The target is a DUF2795 domain-containing protein from Methanosarcina.

Target sequence: MKASMADVEHALKGIDFPKSKNEIIQYAQSKNASQDIINDLQDLSDRTYNNAADVAQEFSGKHLKGESR

Starting antibody Fv, numbered sequentially along each chain: VH: EVQLLESGGGLVQPGGSLRLSCGASGFTVKDSSMSWVRQAPQKGLEWVSGISELFGLKNYADSVKGRFTISRDNSRNTVYLQMNSLRAEDTAIYYCAKEADTDDPDSGSSYLDPWGQGTLVTVSS VL: DIVMTQSPDSLAVSLGERATINCKSSQSITDSSGSNKRLAWYQQKPGQPPKVLISWASTRESGVPDRFSGSGSGTDFTLTINSLQAEDVAVYFCQQYYDYILTFGQGTRLEIK

Co-folded model of the target and the binder:
């Protein structure tokens, strides 16, 4: 993971759900997220995400630096 | 104008519990990363806990992990710190603070601005 | 956690002279793009909350006198106060904000010699 977890989160500020992996990546691209952030988002499983906590749990399981409660 | 106001401090015995509140105005807490920072008398600043802007990830300093819980109530635009199993070393002024907004699309973390005026917690028999 | 270590713990400087405060992080605090250094400096006077002076290692915040400057790279950062004034007597803290967990240096007390 090249970007911090906080940076990945920030790239998704304002997103609504549900969203697929590709829709999340497209949203981050529309916010001019860096290529490092876009590359880190490629690690998401190819599925539909129902809310921000769903995305956070996927990243915590793969790139754990902070903990979701 | 962005303002933060802490409340709920007071005198409590060791082993007791206390809930601090941080009321926010001029911005929406659900869209912001928020922190609690404490300062013991004549000591330095210690970051205690934070809650992230979108994911709502909660993080704690090792010194309080398992005893303190951060939360927010978006309908009241308020952040809370539930403090359990209080110890004498938890005696401090507790500040609420907001992570400053940034123009950098790549930066999700930021310095703390503004800060509240703080609320005093005294843990003593 | 990223440990922030300041030096010295206290400093006495004559009016009009230069004060220098150092801050060291236990690991790099530069973002993934390599350009932004996630380091802030705060001033705290008795009975007040901390006030941010410098962000991003070197950016002076609005209303902060130009005698305050920040510099540094990698893990080593410096706050410099040129031509010290009486109102600069305070405690100064560095703080990293690389990710979710924020940490402060232990503080440096600045006094007039």
């Amino acid at each position: 993971m090249k970007a911090s977890m906080a940076d990945v989160e920030h790239a998704l500020k304002g997103i609504d759900f549900p969203k697929s992996k590709n829709e999340i990546i497209q949203y981050a691209q529309s916010k001019n997220a860096s290529q490092d952030i876009i590359n880190d988002l490629q690690d998401l499983s190819d599925r539909t995400y129902n809310n921000a906590a769903d995305v956070a749990q996927e990243f915590s399981g793969k790139h754990l630096k902070g903990e979701s409660r | 104008e962005v303002q933060l106001l802490e409340s709920g401090g007071g005198l409590v015995q060791p082993g007791g519990s206390l809930r601090l509140s941080c009321g926010a105005s001029g911005f929406t807490v659900k869209d912001s990363s928020m922190s609690w920072v404490r300062q013991a008398p004549q000591k330095g600043l210690e970051w205690v806990s934070g809650i992230s802007e979108l994911f709502g990830l909660k993080n704690y300093a090792d010194s309080v992990k398992g005893r303190f819980t951060i939360s927010r109530d978006n309908s009241r635009n308020t952040v809370y710190l539930q403090m359990n199993s209080l110890r004498a070393e938890d005696t401090a002024i507790y500040y609420c603070a907001k992570e400053a907004d940034t123009d950098d699309p790549d930066s999700g973390s930021s310095y703390l601005d503004p800060w509240g005026q703080g609320t005093l917690v005294t843990v003593s028999s | 956690d990223i440990v922030m270590t300041q030096s010295p713990d206290s400093l006495a400087v004559s009016l009009g002279e230069r004060a220098t405060i150092n801050c060291k992080s236990s690991q790099s605090i530069t973002d993934s793009s390599g350009s932004n250094k996630r380091l802030a400096w705060y001033q705290q006077k008795p009975g007040q909350p901390p006030k941010v002076l410098i962000s991003w290692a070197s950016t002076r915040e609005s209303g902060v006198p130009d005698r305050f400057s920040g510099s540094g790279s990698g893990t080593d950062f410096t706050l410099t106060i040129n031509s010290l004034q009486a109102e600069d007597v305070a405690v100064y803290f560095c703080q990293q904000y690389y990710d979710y967990i924020l940490t402060f240096g232990q503080g440096t007390r600045l006094e007039i010699k």

All structures and binding outcomes described here are computed predictions, not measurements.

The first mutant carries light D99G, and one would expect it to bind more tightly than the starting design. In CDR-L3, Asp99 rests against target Ser4 and hydrogen-bonds to the Ala6 backbone, whereas glycine only grazes Ala6. Heavy Thr102 and Asp104 gain backbone hydrogen bonds to target His10, while heavy Asp31 and Asp106 lose contact with target Lys13 and Ile37, respectively. Removing the side chain may let CDR-H3 settle differently. This mutant becomes the reference for comparison.

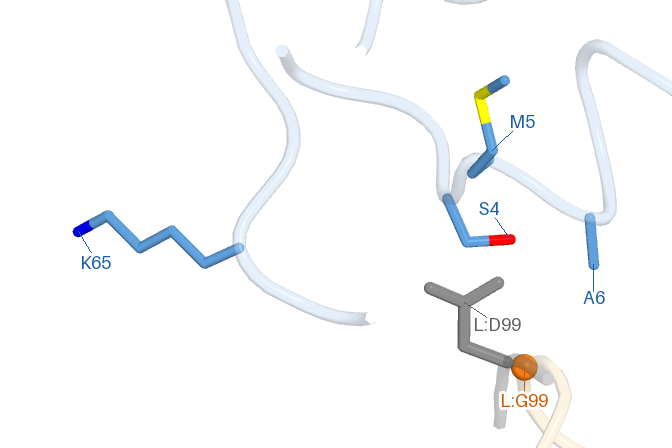
Light D99G near target Ser4, Met5 and Ala6, with the old side chain gray, the new residue orange and target residues blue. Each close-up shows one of several predicted models, with close polar atoms joined by dashes; only those that persist from model to model count as bonds in the text.

Light R38Y is predicted to bind far worse than the reference. Arg38 of CDR-L1 forms a salt bridge with target Asp7, which a neutral tyrosine cannot reproduce. The mutant cannot be placed reliably on the target, plausibly for want of this charge pairing.

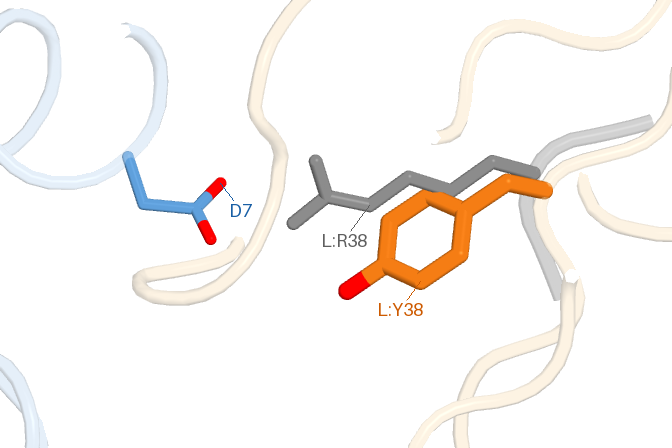
Light R38Y laid onto the reference pose beside target Asp7.

With heavy S107A/light S33A in place, the antibody is expected to bind about as before. Heavy residue 107, in CDR-H3, skims target Asp7 and His10 as either serine or alanine, and light residue 33, in CDR-L1, makes no lasting contact in either form. Both hydroxyls seem dispensable, and the reference stays unchanged.

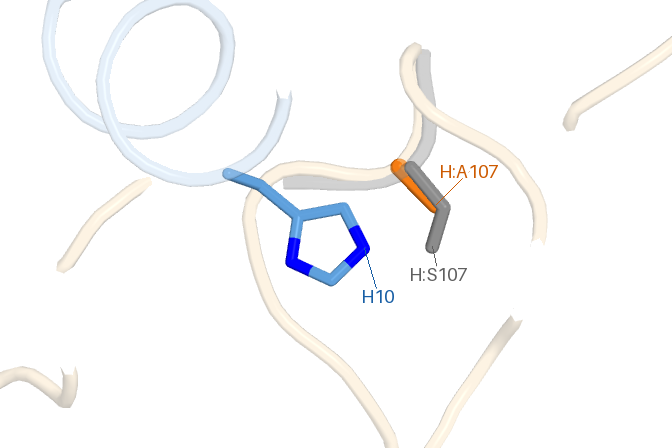
Heavy S107A beside target His10.

For heavy S107A/light D31S, the predicted affinity improves. Heavy Ala107 again only skims the target, and light residue 31, in CDR-L1, has no stable contact before or after. Heavy Glu53 loses its hydrogen bond to target His10, and heavy Asp106 releases target Ser34. These contacts do not explain the gain. The preceding mutant hints at light D31S, but neither change is tested alone; both enter the reference.

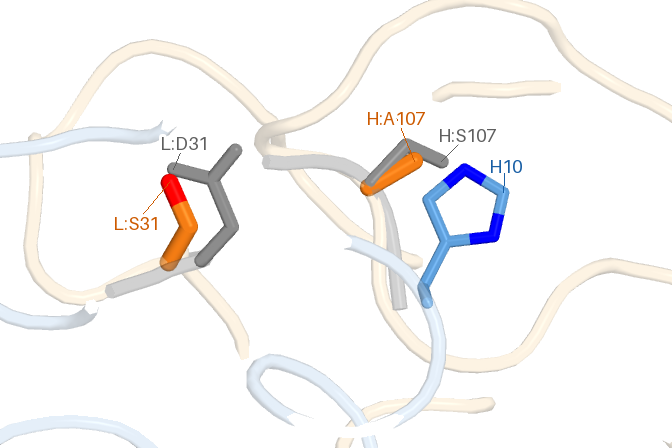
Heavy S107A/light D31S, shown with target His10.

One would expect heavy F55L/G56Y to bind far more weakly than the reference. In CDR-H2, Phe55 lies against a helical surface formed by target Met5, Glu9, Ala52, Val55 and Ala56, with its backbone hydrogen-bonded to Glu9, which heavy Gly56 just brushes. No dependable complex emerges. Leucine may underfill this largely nonpolar patch, or tyrosine may crowd the loop.

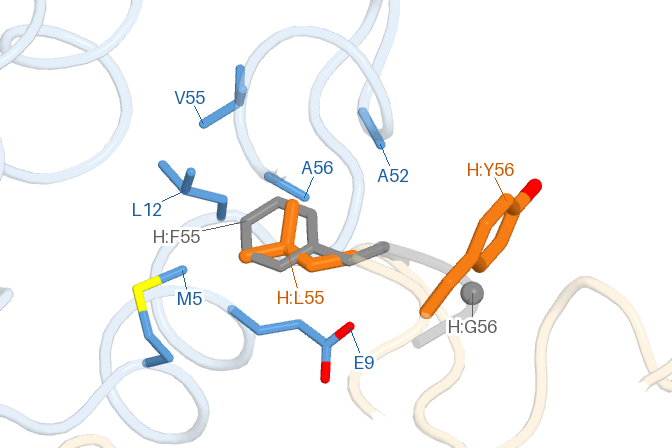
Heavy F55L/G56Y among target Met5, Glu9, Ala52 and Val55.

Against the reference, heavy L57G/D104Y is computed to be much worse. Leu57 in CDR-H2 contacts target Met5, and Asp104 in CDR-H3 makes a backbone hydrogen bond to target His10. The mutant's placement is uncertain, and either lost nonpolar contact or added aromatic bulk could be responsible.

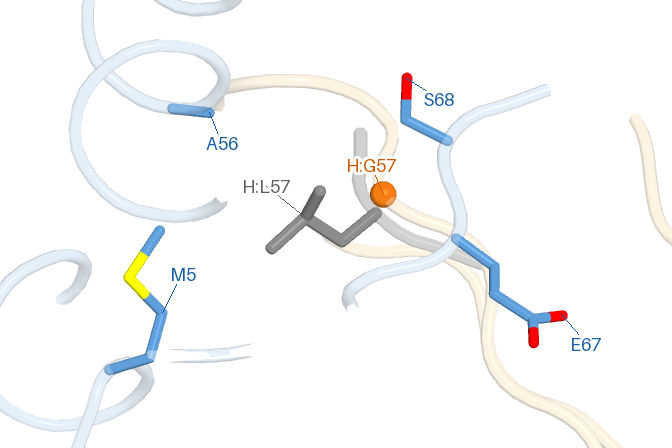
Heavy L57G laid onto the reference pose near target Met5 and Ala56.

Once heavy L54R/light S32N is introduced, modelled binding is far looser. Heavy Leu54, in CDR-H2, nestles among target Glu9, Leu12, Ile15 and Ala52 and bonds to Glu9 through its backbone; light Ser32, in CDR-L1, hydrogen-bonds to target Asp36. Arginine probably suits the leucine's mostly hydrophobic surroundings poorly, although the mutant has no reliable pose and the asparagine may contribute.

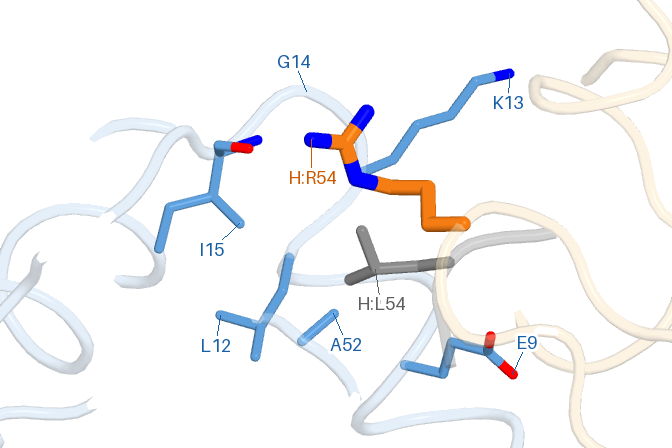
Heavy L54R laid onto the reference pose among target Glu9, Leu12, Ile15 and Ala52.

For heavy G108M, the predicted affinity declines sharply. Gly108 of CDR-H3 lightly touches target Ala6, Asp7 and His10, and the methionine mutant finds no convincing position. So close to the target helix, there may be no room for a long side chain.

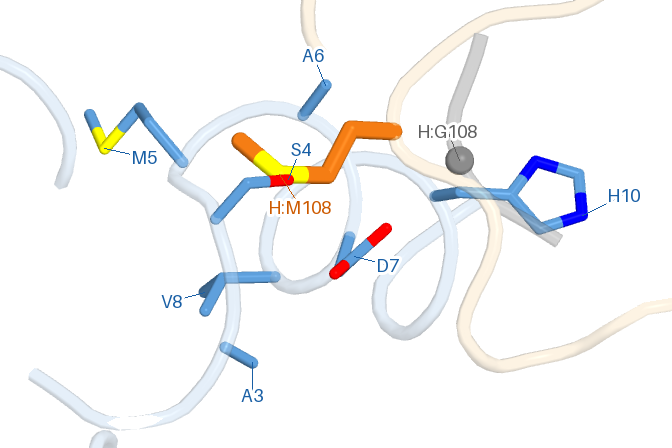
Heavy G108M laid onto the reference pose beside target Ala6, Asp7 and His10.

One would expect heavy A107P to bind much more weakly than the reference. Where alanine grazes target Asp7 and His10, proline presses against Asp7, and the antibody shifts. New contacts form with target Ala6, Val8 and His10, but light Arg38 loses its salt bridge, light Tyr100 its bond to the target Met5 backbone, and heavy Pro105 its contact with target Asn32. Proline's rigid ring may reshape CDR-H3 at the expense of more valuable interactions.

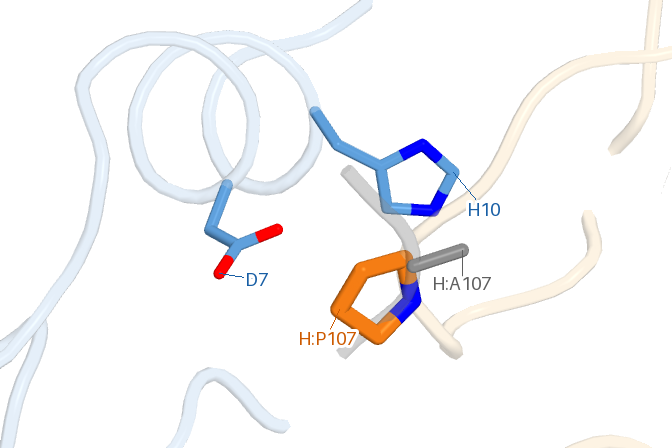
Heavy A107P beside target Asp7 and His10.

Heavy E53S is predicted to bind better than the reference. Glu53 of CDR-H2 leans on target Lys13, while serine merely brushes target Glu9, against which light Tyr100 now packs. Removing a negative charge near Glu9 may ease repulsion around a residue that both chains engage. The change is carried forward.

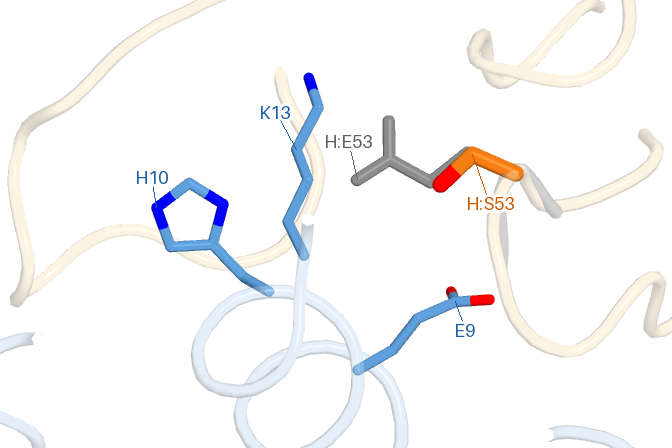
Heavy E53S near target Glu9, His10 and Lys13.

With heavy F55W/D101H, the antibody is expected to bind far more loosely. Phe55 occupies the patch around target Met5 and Val55, and Asp101 of CDR-H3 forms a salt bridge with target Lys13. The mutant yields no trustworthy structure. Tryptophan may be too large, and histidine forfeits the negative charge, but the effects cannot be separated.

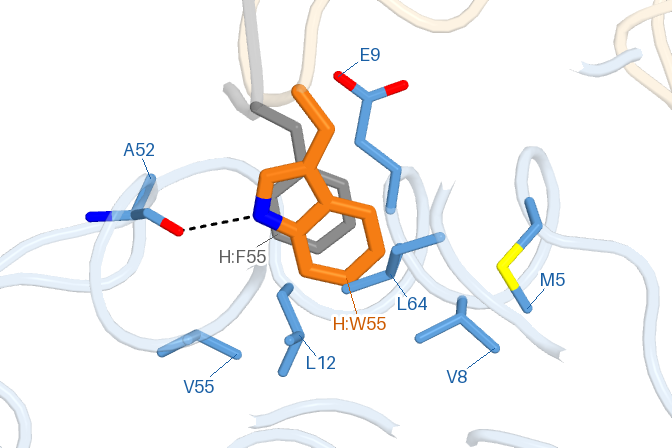
Heavy F55W among target Met5, Val8, Glu9 and Val55.

For heavy D104A/light Y100W, the computed affinity falls steeply. Light Tyr100, in CDR-L3, lies against target Met5, Ala6 and Glu9, hydrogen-bonding to Glu9 and the Met5 backbone. Alanine could in principle retain the backbone bond from heavy Asp104 to target His10, so suspicion falls on tryptophan, though the paired changes and an unresolved pose leave this open.

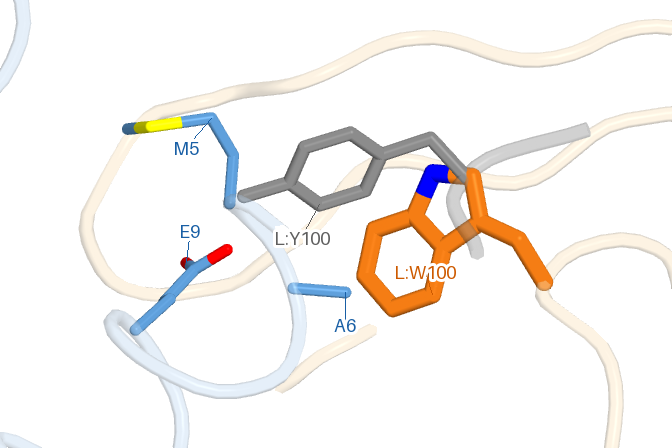
Light Y100W beside target Met5, Ala6 and Glu9.

One would expect heavy G108N to bind far more weakly than the reference. Like methionine, asparagine gives no credible complex when it replaces the glycine beside target Ala6, Asp7 and His10. As polar and nonpolar replacements fare alike, the position probably depends on glycine's small size or backbone freedom.

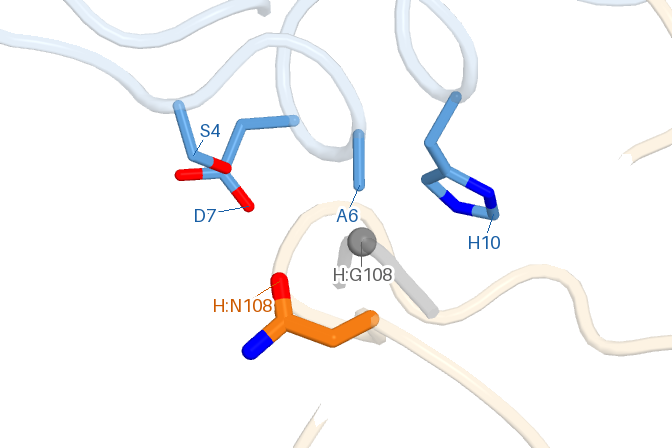
Heavy G108N near target Ala6, Asp7 and His10.

Relative to the reference, heavy S109Y is predicted to be far worse. Ser109 of CDR-H3 scarcely reaches target Ala6, whereas tyrosine lies against Ala6 and His10 and hydrogen-bonds to Ala6 and Asp7. The antibody moves, however. Target Lys13 trades heavy Asp101 for heavy Glu99, heavy Asp104 switches from target His10 to Lys31, and heavy Leu54 leaves target Ile15 as heavy Leu57 meets target Ala6. The added contacts apparently fail to repay this displacement.

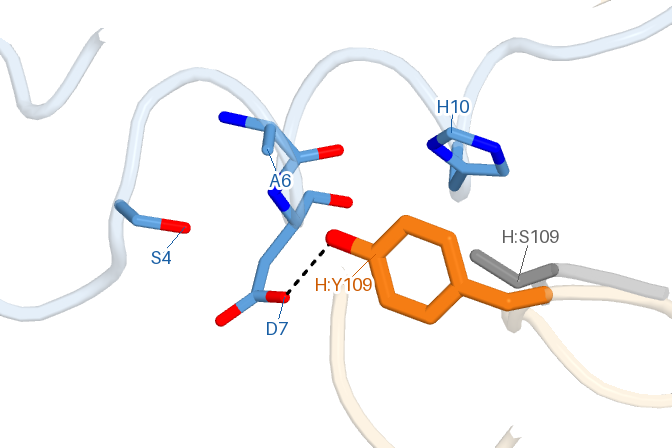
Heavy S109Y near target Ala6, Asp7 and His10, with the reference laid onto the new pose.

Once heavy S52H is made, modelled binding becomes much looser. Ser52 of CDR-H2 hydrogen-bonds to target Glu9. The mutant's orientation is uncertain, but an imidazole ring is probably too bulky to stand in for the small hydroxyl.

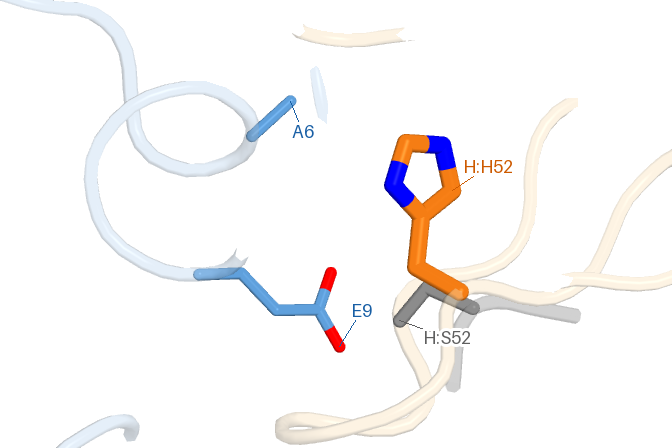
Heavy S52H beside target Ala6 and Glu9.

For light Y100G, the predicted affinity drops greatly. Glycine removes the ring and hydroxyl with which tyrosine engages target Met5, Ala6 and Glu9, and no well-defined complex remains. This single change supports the inference that the tyrosine side chain anchors the light chain.

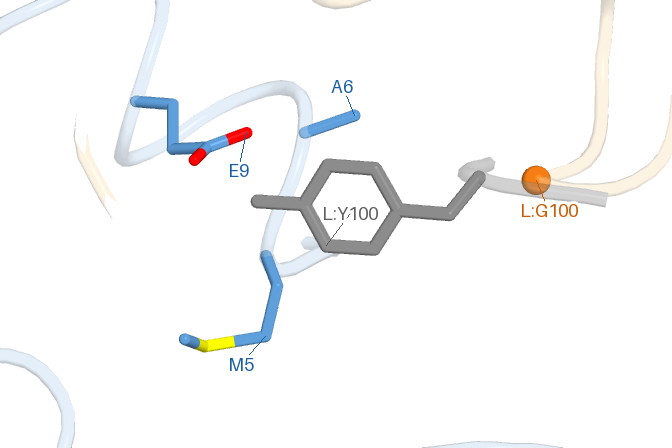
Light Y100G beside target Met5, Ala6 and Glu9.

The best design combines heavy E53S/S107A with light D31S/D99G and is predicted to bind far better than the starting antibody.

Final sequence: VH: EVQLLESGGGLVQPGGSLRLSCGASGFTVKDSSMSWVRQAPQKGLEWVSGISSLFGLKNYADSVKGRFTISRDNSRNTVYLQMNSLRAEDTAIYYCAKEADTDDPDAGSSYLDPWGQGTLVTVSS VL: DIVMTQSPDSLAVSLGERATINCKSSQSITSSSGSNKRLAWYQQKPGQPPKVLISWASTRESGVPDRFSGSGSGTDFTLTINSLQAEDVAVYFCQQYYGYILTFGQGTRLEIK

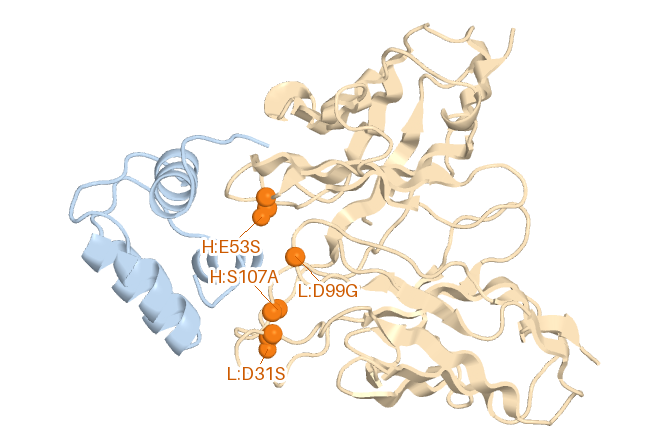
The final complex, with the target pale blue, the antibody pale orange and the changed side chains as orange spheres.

The predictions favor a binder that surrounds target Glu9 with hydrogen bonds, supplied by a small hydroxyl at heavy Ser52, the backbones of heavy Leu54 and Phe55, and light Tyr100. Hydrophobic side chains at heavy Leu54, Phe55 and Leu57 cover the adjoining surface around target Met5, Leu12 and Ala52. Complementary charges complete the site, pairing light Arg38 with target Asp7 and heavy Asp101 with target Lys13, while CDR-H3 stays close to target His10 and keeps glycine at heavy position 108.

Around this core, small neutral residues are favored over acidic ones at heavy position 53, light position 99 and possibly light position 31. The predictions argue against removing the light-chain arginine or tyrosine, enlarging heavy Ser52, Gly108 or Ser109, and placing proline at heavy position 107, even where such changes create new contacts.